Mutations in a minibinder against an LprI-like protein

The target is a lysozyme inhibitor LprI-like N-terminal domain-containing protein from Oceanicaulis, possibly a single domain of it.

Target sequence: MLFEILVLSLSLSAQKAPQAETQSPTAIDETRLEACLAEAQQAESCIGVVSNACQEDPGGYTTYGMMECAHRATELWDQRLNAAYFALRDRLQAREQLQRRERLLDAQRAWLAFREAECSQQSLAYEGGTLMGVIANSCFNDFTARRALDLEAQLAELDM

Starting binder sequence: SLADIFYEEIKEKFKDELKGVSEELIEEFLKLVSKNNNDKLEEEIKKLAGGDEKLKKLFEKLLKEFKKKYKEYYKKQYKKGKKQ

Structure prediction before any mutation:
Amino acid sequence: MLFEILVLSLSLSAQKAPQAETQSPTAIDETRLEACLAEAQQAESCIGVVSNACQEDPGGYTTYGMMECAHRATELWDQRLNAAYFALRDRLQAREQLQRRERLLDAQRAWLAFREAECSQQSLAYEGGTLMGVIANSCFNDFTARRALDLEAQLAELDM
Amino acid sequence: SLADIFYEEIKEKFKDELKGVSEELIEEFLKLVSKNNNDKLEEEIKKLAGGDEKLKKLFEKLLKEFKKKYKEYYKKQYKKGKKQ
């Protein structure tokens, strides 16, 4: 049951040939994050692992490169966040904790609004400058990663 | 999730078509559109409709709206630093 989301998210194309060593950028990012989380004493230390690796590519340390790298990392953290969120909704439904399930929806809506407002507030410190977008996207990545980790921890506690 | 917000924004447009569609089925649809797997999403949505042509057409319309919402949302966030 815990792997039902993984089964649905797996696009099993029934690859019969030996695995080619070339991986899509998304698969490389996922592998890098999982390796970091497996070794880290604090999961928060892994928040930047994907964006930092992305910035090592040519052009990654330019303003637009840093924005793109933060955006790319955010997409991965958003996938983790959504998986944890919906898994929590399923678990709360199965436990018949329906009011708690509704509050989770309310909390997620409030969190999305907060992320939007707070990252806008932080980025406006650099209004009119080239760093505004870097801060906005970096802020978005940080909030998304932290929320994903928080929801994952809540899910793990329910499984105890 | 963003899918929940986008659904609230568009469900009035499809209010009549959504009558009689279970909350559980909508939840499964939201799970699917929240995945980052564009190539197989349309196939999974068709499977979710289970051969119901009316439901299939509804999900295809919703999917189109969700794809637009996601694209606009992330484009907006990315472009905040390019404006101003």
């Amino acid at each position: 049951m815990l792997f039902e989301i993984l089964v649905l998210s797996l696009s099993l194309s029934a690859q019969k040939a030996p695995q080619a060593e070339t991986q899509s950028p998304t698969a490389i990012d996922e592998t890098r994050l999982e390796a970091c989380l497996a070794e880290a004493q604090q999961a928060e230390s892994c928040i930047g692992v994907v964006s930092n690796a992305c910035q090592e590519d040519p052009g990654g340390y330019t303003t637009y490169g840093m924005m793109e790298c933060a955006h790319r990392a955010t997409e991965l953290w958003d996938q983790r966040l959504n998986a944890a969120y919906f898994a929590l909704r399923d678990r709360l439904q199965a436990r018949e904790q329906l009011q708690r399930r509704e509050r989770l929806l309310d909390a997620q809506r409030a969190w999305l609004a907060f992320r939007e407002a707070e990252c806008s507030q932080q980025s406006l410190a650099y209004e009119g400058g080239t760093l505004m977008g870097v801060i906005a996207n970096s802020c978005f990545n940080d909030f998304t990663a932290r929320r994903a980790l928080d929801l994952e921890a809540q899910l793990a506690e329910l499984d105890m | 999730s963003l899918a929940d917000i986008f659904y609230e924004e568009i469900k009035e447009k499809f209010k009549d078509e959504l009558k009689g569609v279970s909350e559980e089925l909508i939840e499964e649809f939201l799970k699917l559109v929240s995945k980052n797997n564009n190539d197989k999403l349309e196939e999974e949505i068709k499977k979710l409709a289970g051969g119901d042509e009316k439901l299939k057409k509804l999900f295809e319309k919703l999917l189109k709206e969700f794809k637009k919402k996601y694209k606009e949302y992330y484009k907006k966030q990315y472009k905040k630093g390019k404006k101003q």

All structures and effects described here are computed, and none rests on a binding measurement.

The first variant changes the binder's Ser1 to Asn. The serine sits in a loop at the N-terminus, against the target's Tyr85 and Phe86. The prediction is essentially no change in binding. In a shifted pose, Asn1 hydrogen-bonds to target Asn82 and Gln108 and keeps Tyr85, but leaves Phe86. The new bonds may only replace those the amide would make with water. The starting sequence remains the working design, the best so far and the basis for the next variant.

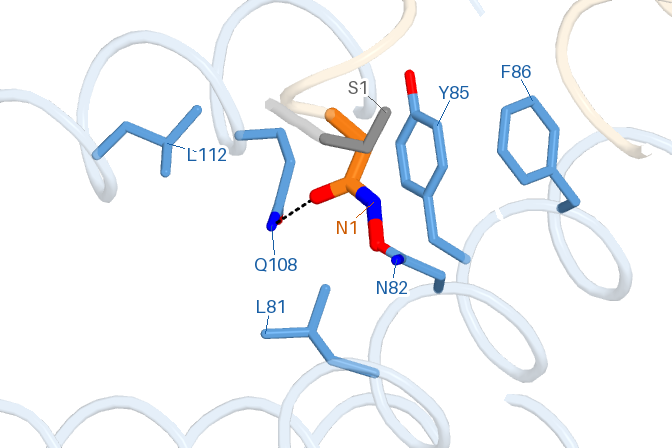
Ser1 to Asn near target Asn82, Tyr85, Phe86 and Gln108, with the old side chain gray, the new one orange and target residues blue. In every panel, a dashed line is a polar contact in that particular model; a bond that most other predictions lack is treated as absent in the text.

Next, Lys31 is mutated to Gln. This lysine, in the binder's helix 2, lies on target Phe86 and forms a salt bridge with Asp90. The variant shows far poorer predicted binding and is dropped. It yields no reliable pose, so its contacts are unknown. Glutamine is shorter and uncharged, and loss of the salt bridge is a plausible cause.

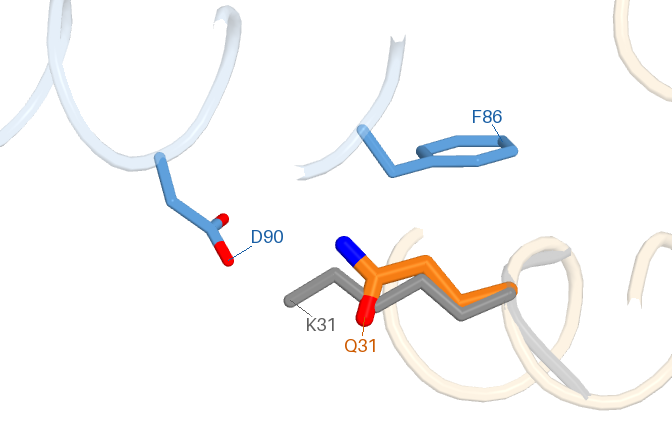
Lys31 to Gln, overlaid on the earlier pose, with target Phe86 and Asp90.

Leu2 to Arg alters a helix 1 residue that rests against target Leu112. Compared with the working design, this variant is predicted to be far worse. The model cannot place it with confidence. Arginine probably spoils a hydrophobic contact while bringing positive charge close to target Arg115, and the leucine stays.

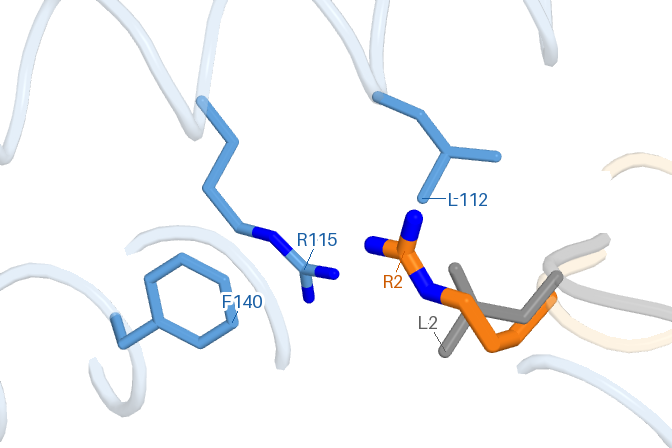
Leu2 to Arg, overlaid on the earlier pose, with target Leu112, Arg115 and Phe140.

Glu27 to Asp is paired with Gln84 to Met. Glu27, in helix 2, contacts target Phe86 and Arg89 and forms salt bridges with Arg89 and Arg101, although it also lies near the like-charged Asp90. Gln84, at the binder's C-terminus, only grazes target Gly128. The pair is notable for a large predicted loss of binding and is discarded. No dependable pose emerges. Aspartate keeps the charge but may be too short to reach both arginines, though the methionine could also contribute.

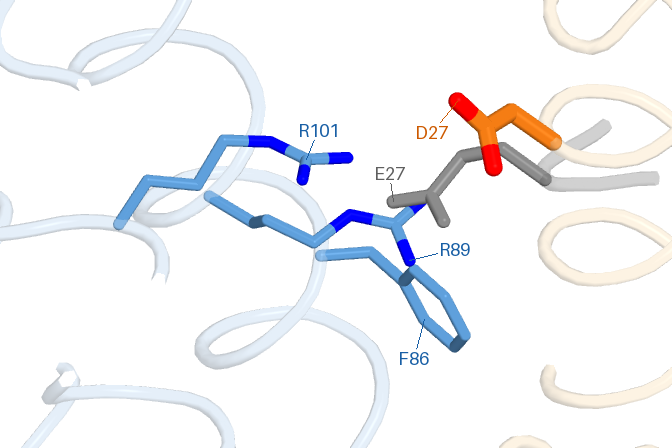
Glu27 to Asp, with target Phe86, Arg89 and Arg101.

Another variant combines Asn36 to Leu with Gln77 to Lys. Asn36, in a loop, brushes target Gln79, while Gln77, in helix 4, lies against target Phe140. The result is a much worse predicted binder, which is not retained. Its position on the target is uncertain. Placing a charge beside the phenylalanine may be costly, but that effect cannot be separated from the effect of a hydrophobic residue in the loop.

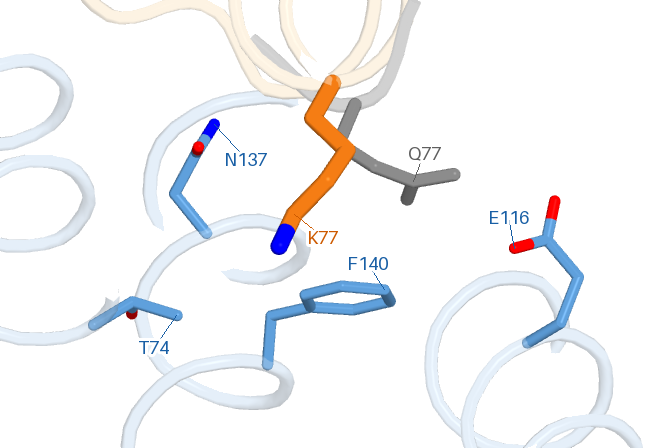
Gln77 to Lys, overlaid on the earlier pose, with target Thr74, Glu116, Asn137 and Phe140.

Asn36 to His is tested with Lys82 to Trp. Asn36 has only its marginal contact with target Gln79, and Lys82, in helix 4, has no persistent contact. This variant shows better predicted binding and becomes the working design. The pose shifts and Trp82 settles against target Tyr64, while His36 makes no lasting contact. The aromatic packing may help, but the histidine could act indirectly through the loop's shape, so neither mutation can be credited alone.

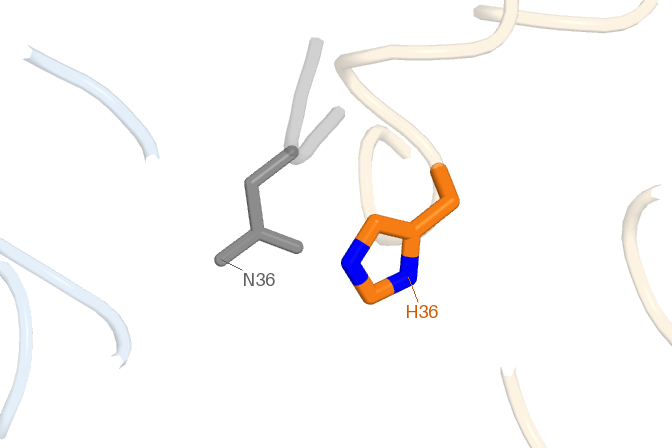
Asn36 to His, with the old binder overlaid on the new pose and no target residue close enough to draw.

Ser1 to Gly and Leu30 to Ala both trim side chains. Ser1 contacts target Tyr85 and Phe86, and Leu30, in helix 2, also lies on Phe86. Relative to the working design, predicted binding is far worse, and neither mutation is kept. The pose moves, leaving Gly1 with only glancing contacts, though Ala30 still meets Phe86. Binder Asp4 and Ser34 gain packing on target Tyr85 and Phe86, respectively, but binder Glu27 loses its packing on target Arg89. The smaller residues probably cover this aromatic patch less well.

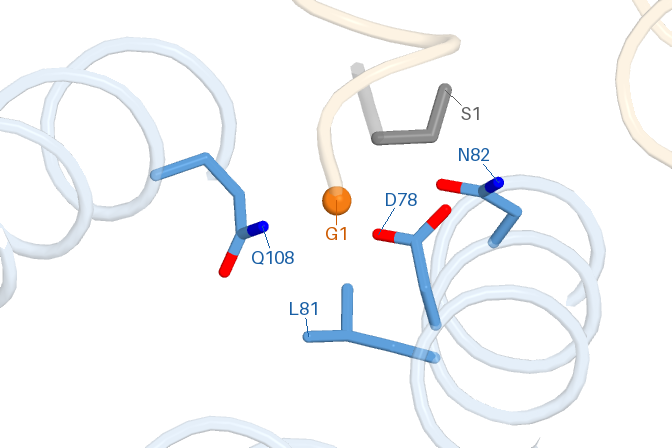
Ser1 to Gly, with the old binder overlaid on the new pose, near target Asp78, Leu81, Asn82 and Gln108.

Tyr78 to Ser and Lys80 to Arg both fall in helix 4. In the working design, Tyr78 lies against target Met67 and His71 and hydrogen-bonds to Glu68, while Lys80 scarcely reaches target Glu116. The combination is of interest because it impairs predicted binding, and it is set aside. Arg80 gains a salt bridge with target Glu116 and contacts with Ala136 and Phe140, but Ser78 only skims the surface. The lost bulk at position 78 may outweigh those gains.

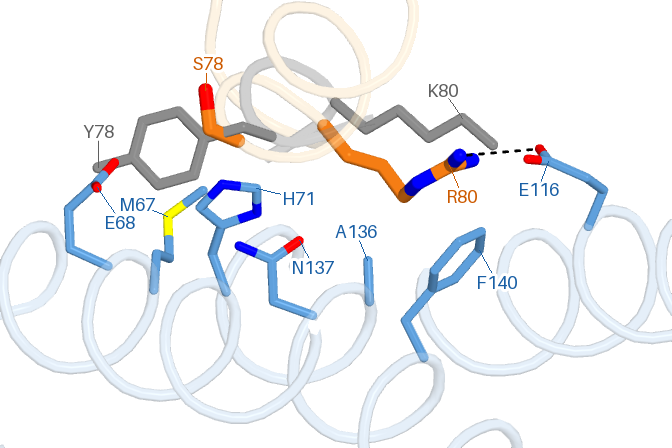
Tyr78 to Ser and Lys80 to Arg, with target Met67, Glu68, His71, Glu116, Ala136 and Phe140.

Ser1 to Glu, together with Lys80 to Asn, replaces the serine on target Tyr85 and Phe86 and the lysine at the edge of Glu116. The model predicts a worse binder, so the working design stands. Glu1 contacts target Asn82 and Tyr85 but approaches the negatively charged Asp78, and Asn80 has no stable partner. Binder Asp4 gains packing on target Tyr85, while binder Tyr74 loses it on target His71. Charge repulsion is one possible cause, though neither mutation is isolated.

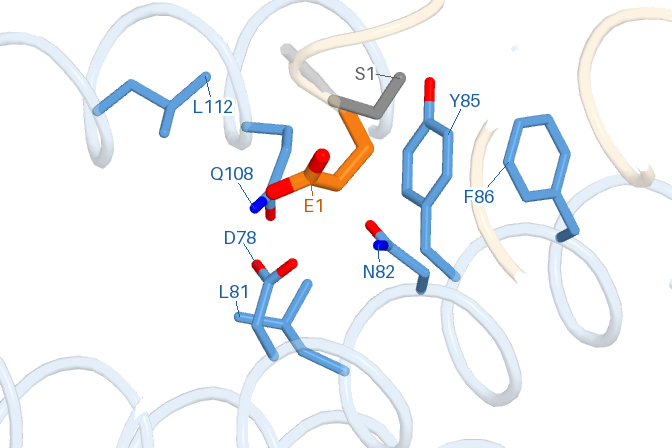
Ser1 to Glu, with target Asp78, Asn82, Tyr85 and Phe86.

Ser1 to Asn is now made in the design carrying His36 and Trp82, where the serine still touches target Tyr85 and Phe86. The variant shows about the same predicted binding and is not adopted. Asn1 keeps both aromatic contacts and adds a hydrogen bond to target Asn82, which apparently brings little net benefit.

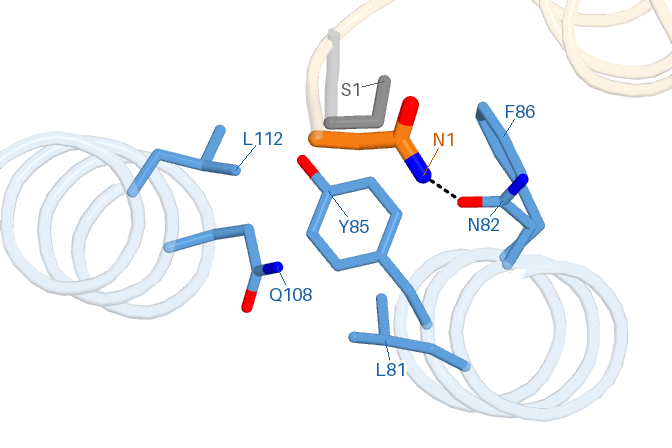
Ser1 to Asn, with target Asn82, Tyr85 and Phe86.

Tyr78 to Ile removes the ring that contacts target Met67 and His71 and the hydroxyl available to Glu68. The variant and the working design are predicted to be roughly equivalent, and the tyrosine is retained. Ile78 packs only against target His71. This suggests that the hydrogen bond is dispensable and that a sizeable hydrophobic side chain, which serine lacks, is enough here.

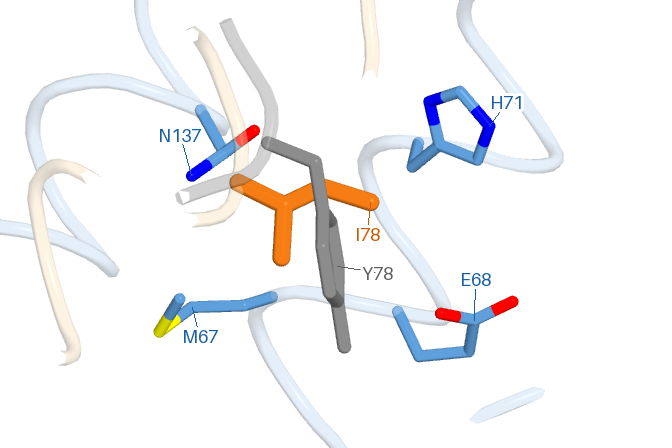
Tyr78 to Ile, with target Met67, Glu68, His71 and Asn137.

Lys31 to Trp replaces the lysine that spans target Phe86 and Asp90. The mutation merits attention for a steep fall in predicted binding, and it is rejected. No trustworthy pose is found. Tryptophan could in principle stack on a phenylalanine, but like glutamine it cannot form the salt bridge, which points again to the positive charge.

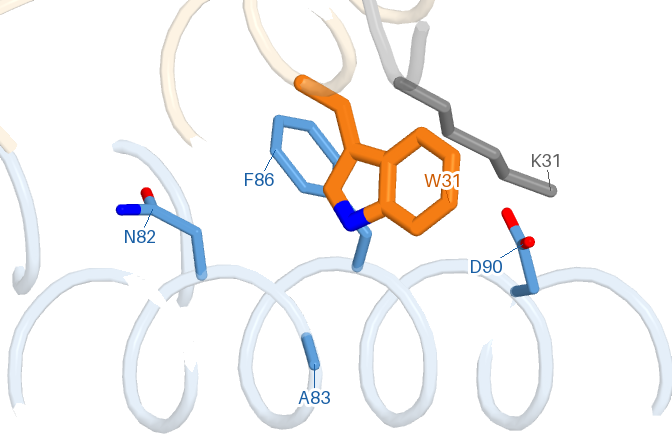
Lys31 to Trp, with target Asn82, Ala83, Phe86 and Asp90.

Tyr73 to Phe is combined with Lys80 to Leu. Tyr73, in helix 4, hydrogen-bonds to target Arg115 and lies against Phe140, whereas Lys80 has only slight contact with target Glu116. The outcome is a far worse predicted binder, which is not carried forward. Phe73 keeps the Phe140 contact but has no hydroxyl for Arg115. Leu80 grazes target Met132 and Ala136, and binder Glu8 gains packing on target Arg109. The missing hydrogen bond is a likely factor, although losing the charge at position 80 may also matter.

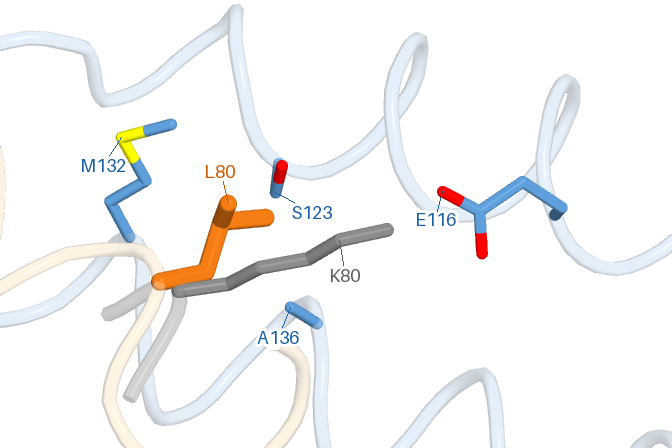
Lys80 to Leu, with target Glu116, Ser123, Met132 and Ala136.

Tyr74 to Trp changes a helix 4 residue that rests on target His71 and hydrogen-bonds to target Asp78. The variant shows better predicted binding and takes over as the working design. Trp74 gives up the hydrogen bond but packs against target His71, Thr74, Asp78 and Phe140. The larger ring probably fills this space more completely, and here the gain belongs to a single mutation.

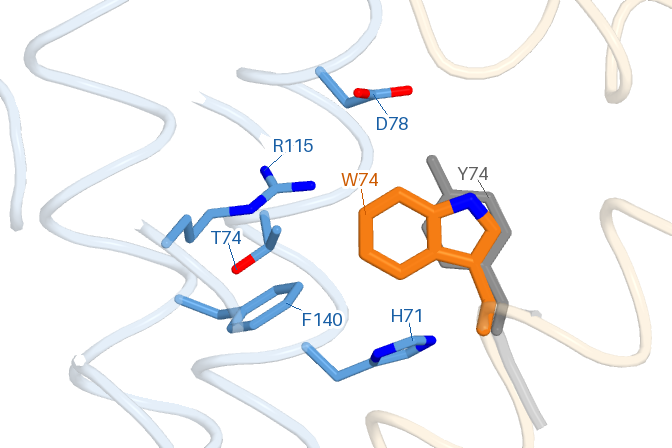
Tyr74 to Trp, with target His71, Thr74, Asp78, Arg115 and Phe140.

Ser1 to Asn is then paired with Trp82 to Lys, which restores the original residue. Ser1 contacts target Tyr85 and Phe86, and Trp82 now lies on target Tyr64 and Met67. Against the working design, predicted binding is about equal, so nothing changes. Asn1 hydrogen-bonds to target Asn82 and keeps Tyr85, while Lys82 reaches the same residues as the tryptophan. Binder Lys80 gains a salt bridge with target Glu116, and binder Tyr78 loses its bond to target Glu68. Tryptophan thus appears nonessential at position 82 in this setting, which leaves the source of the earlier paired gain unresolved.

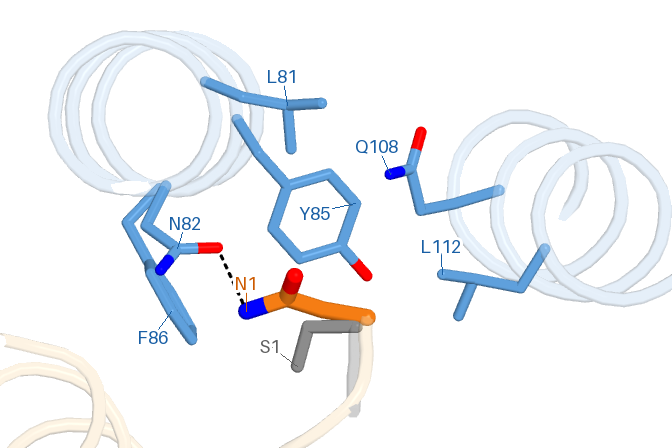
Ser1 to Asn, with target Leu81, Asn82, Tyr85 and Phe86.

Asp4 to Tyr is made alongside Lys31 to Glu. Asp4, in helix 1, hydrogen-bonds to target Tyr85 and touches Leu105, and Lys31 pairs with target Asp90 across Phe86. This variant is worth noting because it severely weakens predicted binding, and it is dropped. Its pose cannot be assigned reliably. Glutamate would put like charges together at target Asp90, consistent with the other losses at position 31, so the effect of Tyr4 itself is unknown.

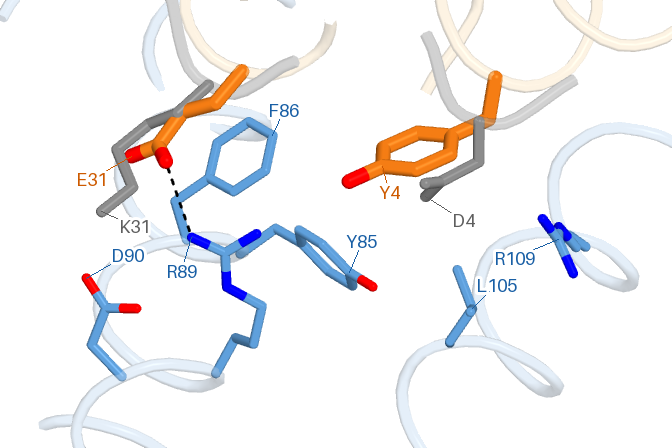
Asp4 to Tyr and Lys31 to Glu, with target Tyr85, Phe86, Asp90 and Leu105.

Ser1 to Asn is also made alone in the Trp74 design, again replacing the serine on target Tyr85 and Phe86. The prediction is no appreciable change in binding, and serine stays. Asn1 hydrogen-bonds to target Asn82 and Gln108 and packs on Tyr85 and Gln108, apparently trading one set of contacts for another of similar value.

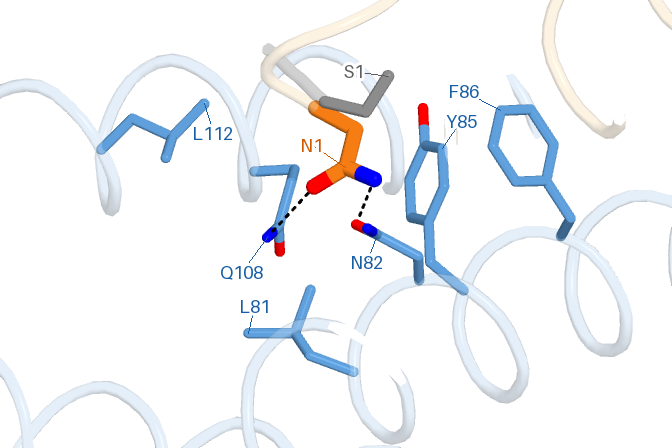
Ser1 to Asn, with target Asn82, Tyr85, Phe86 and Gln108.

The best design overall carries Asn36 to His, Tyr74 to Trp and Lys82 to Trp. It is predicted to bind far better than the starting sequence, with a confidently modelled interface.

Final binder sequence: SLADIFYEEIKEKFKDELKGVSEELIEEFLKLVSKHNNDKLEEEIKKLAGGDEKLKKLFEKLLKEFKKKYKEYWKKQYKKGWKQ

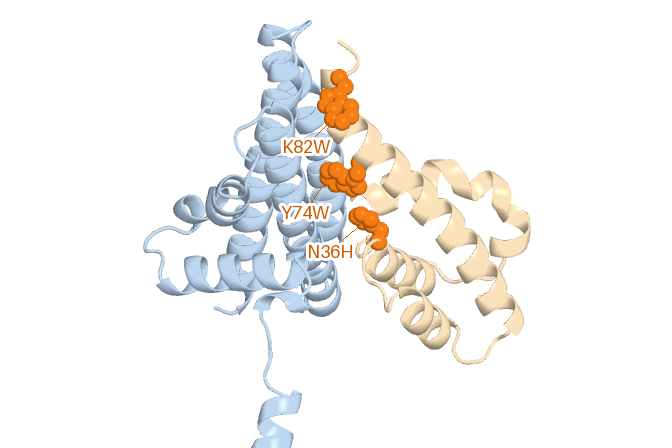
The final complex, with the target pale blue, the binder pale orange and side chains that differ from the start as orange spheres.

The predictions favor a binder that covers both the target's Tyr85 and Phe86 patch and its surface around His71 and Phe140. At the first, the best-supported requirement is a long, positive side chain at binder position 31, lying over target Phe86 and reaching Asp90. Nearby, a hydrophobic Leu2 suits target Leu112. Paired mutations suggest, less firmly, keeping Glu27 for target Arg89 and Arg101 and Leu30 for target Phe86. Binder position 1 accepts serine or asparagine about equally.

At the second, the predictions favor a large aromatic ring at binder position 74, with tryptophan ahead of tyrosine, and a bulky residue such as tyrosine or isoleucine at position 78. Tyr73, with its hydroxyl for target Arg115, and the neutral Gln77, beside target Phe140, seem worth preserving, though neither is tested alone. His36 and Trp82 help as a pair, but position 82 also appears to tolerate lysine. The changes to avoid are removing or reversing the charge at position 31, putting arginine at position 2 and, more tentatively, shortening packed side chains or placing an acid near target Asp78. Extra hydrogen bonds do not by themselves improve predicted binding, and the one gain traced to a single mutation comes with broader packing.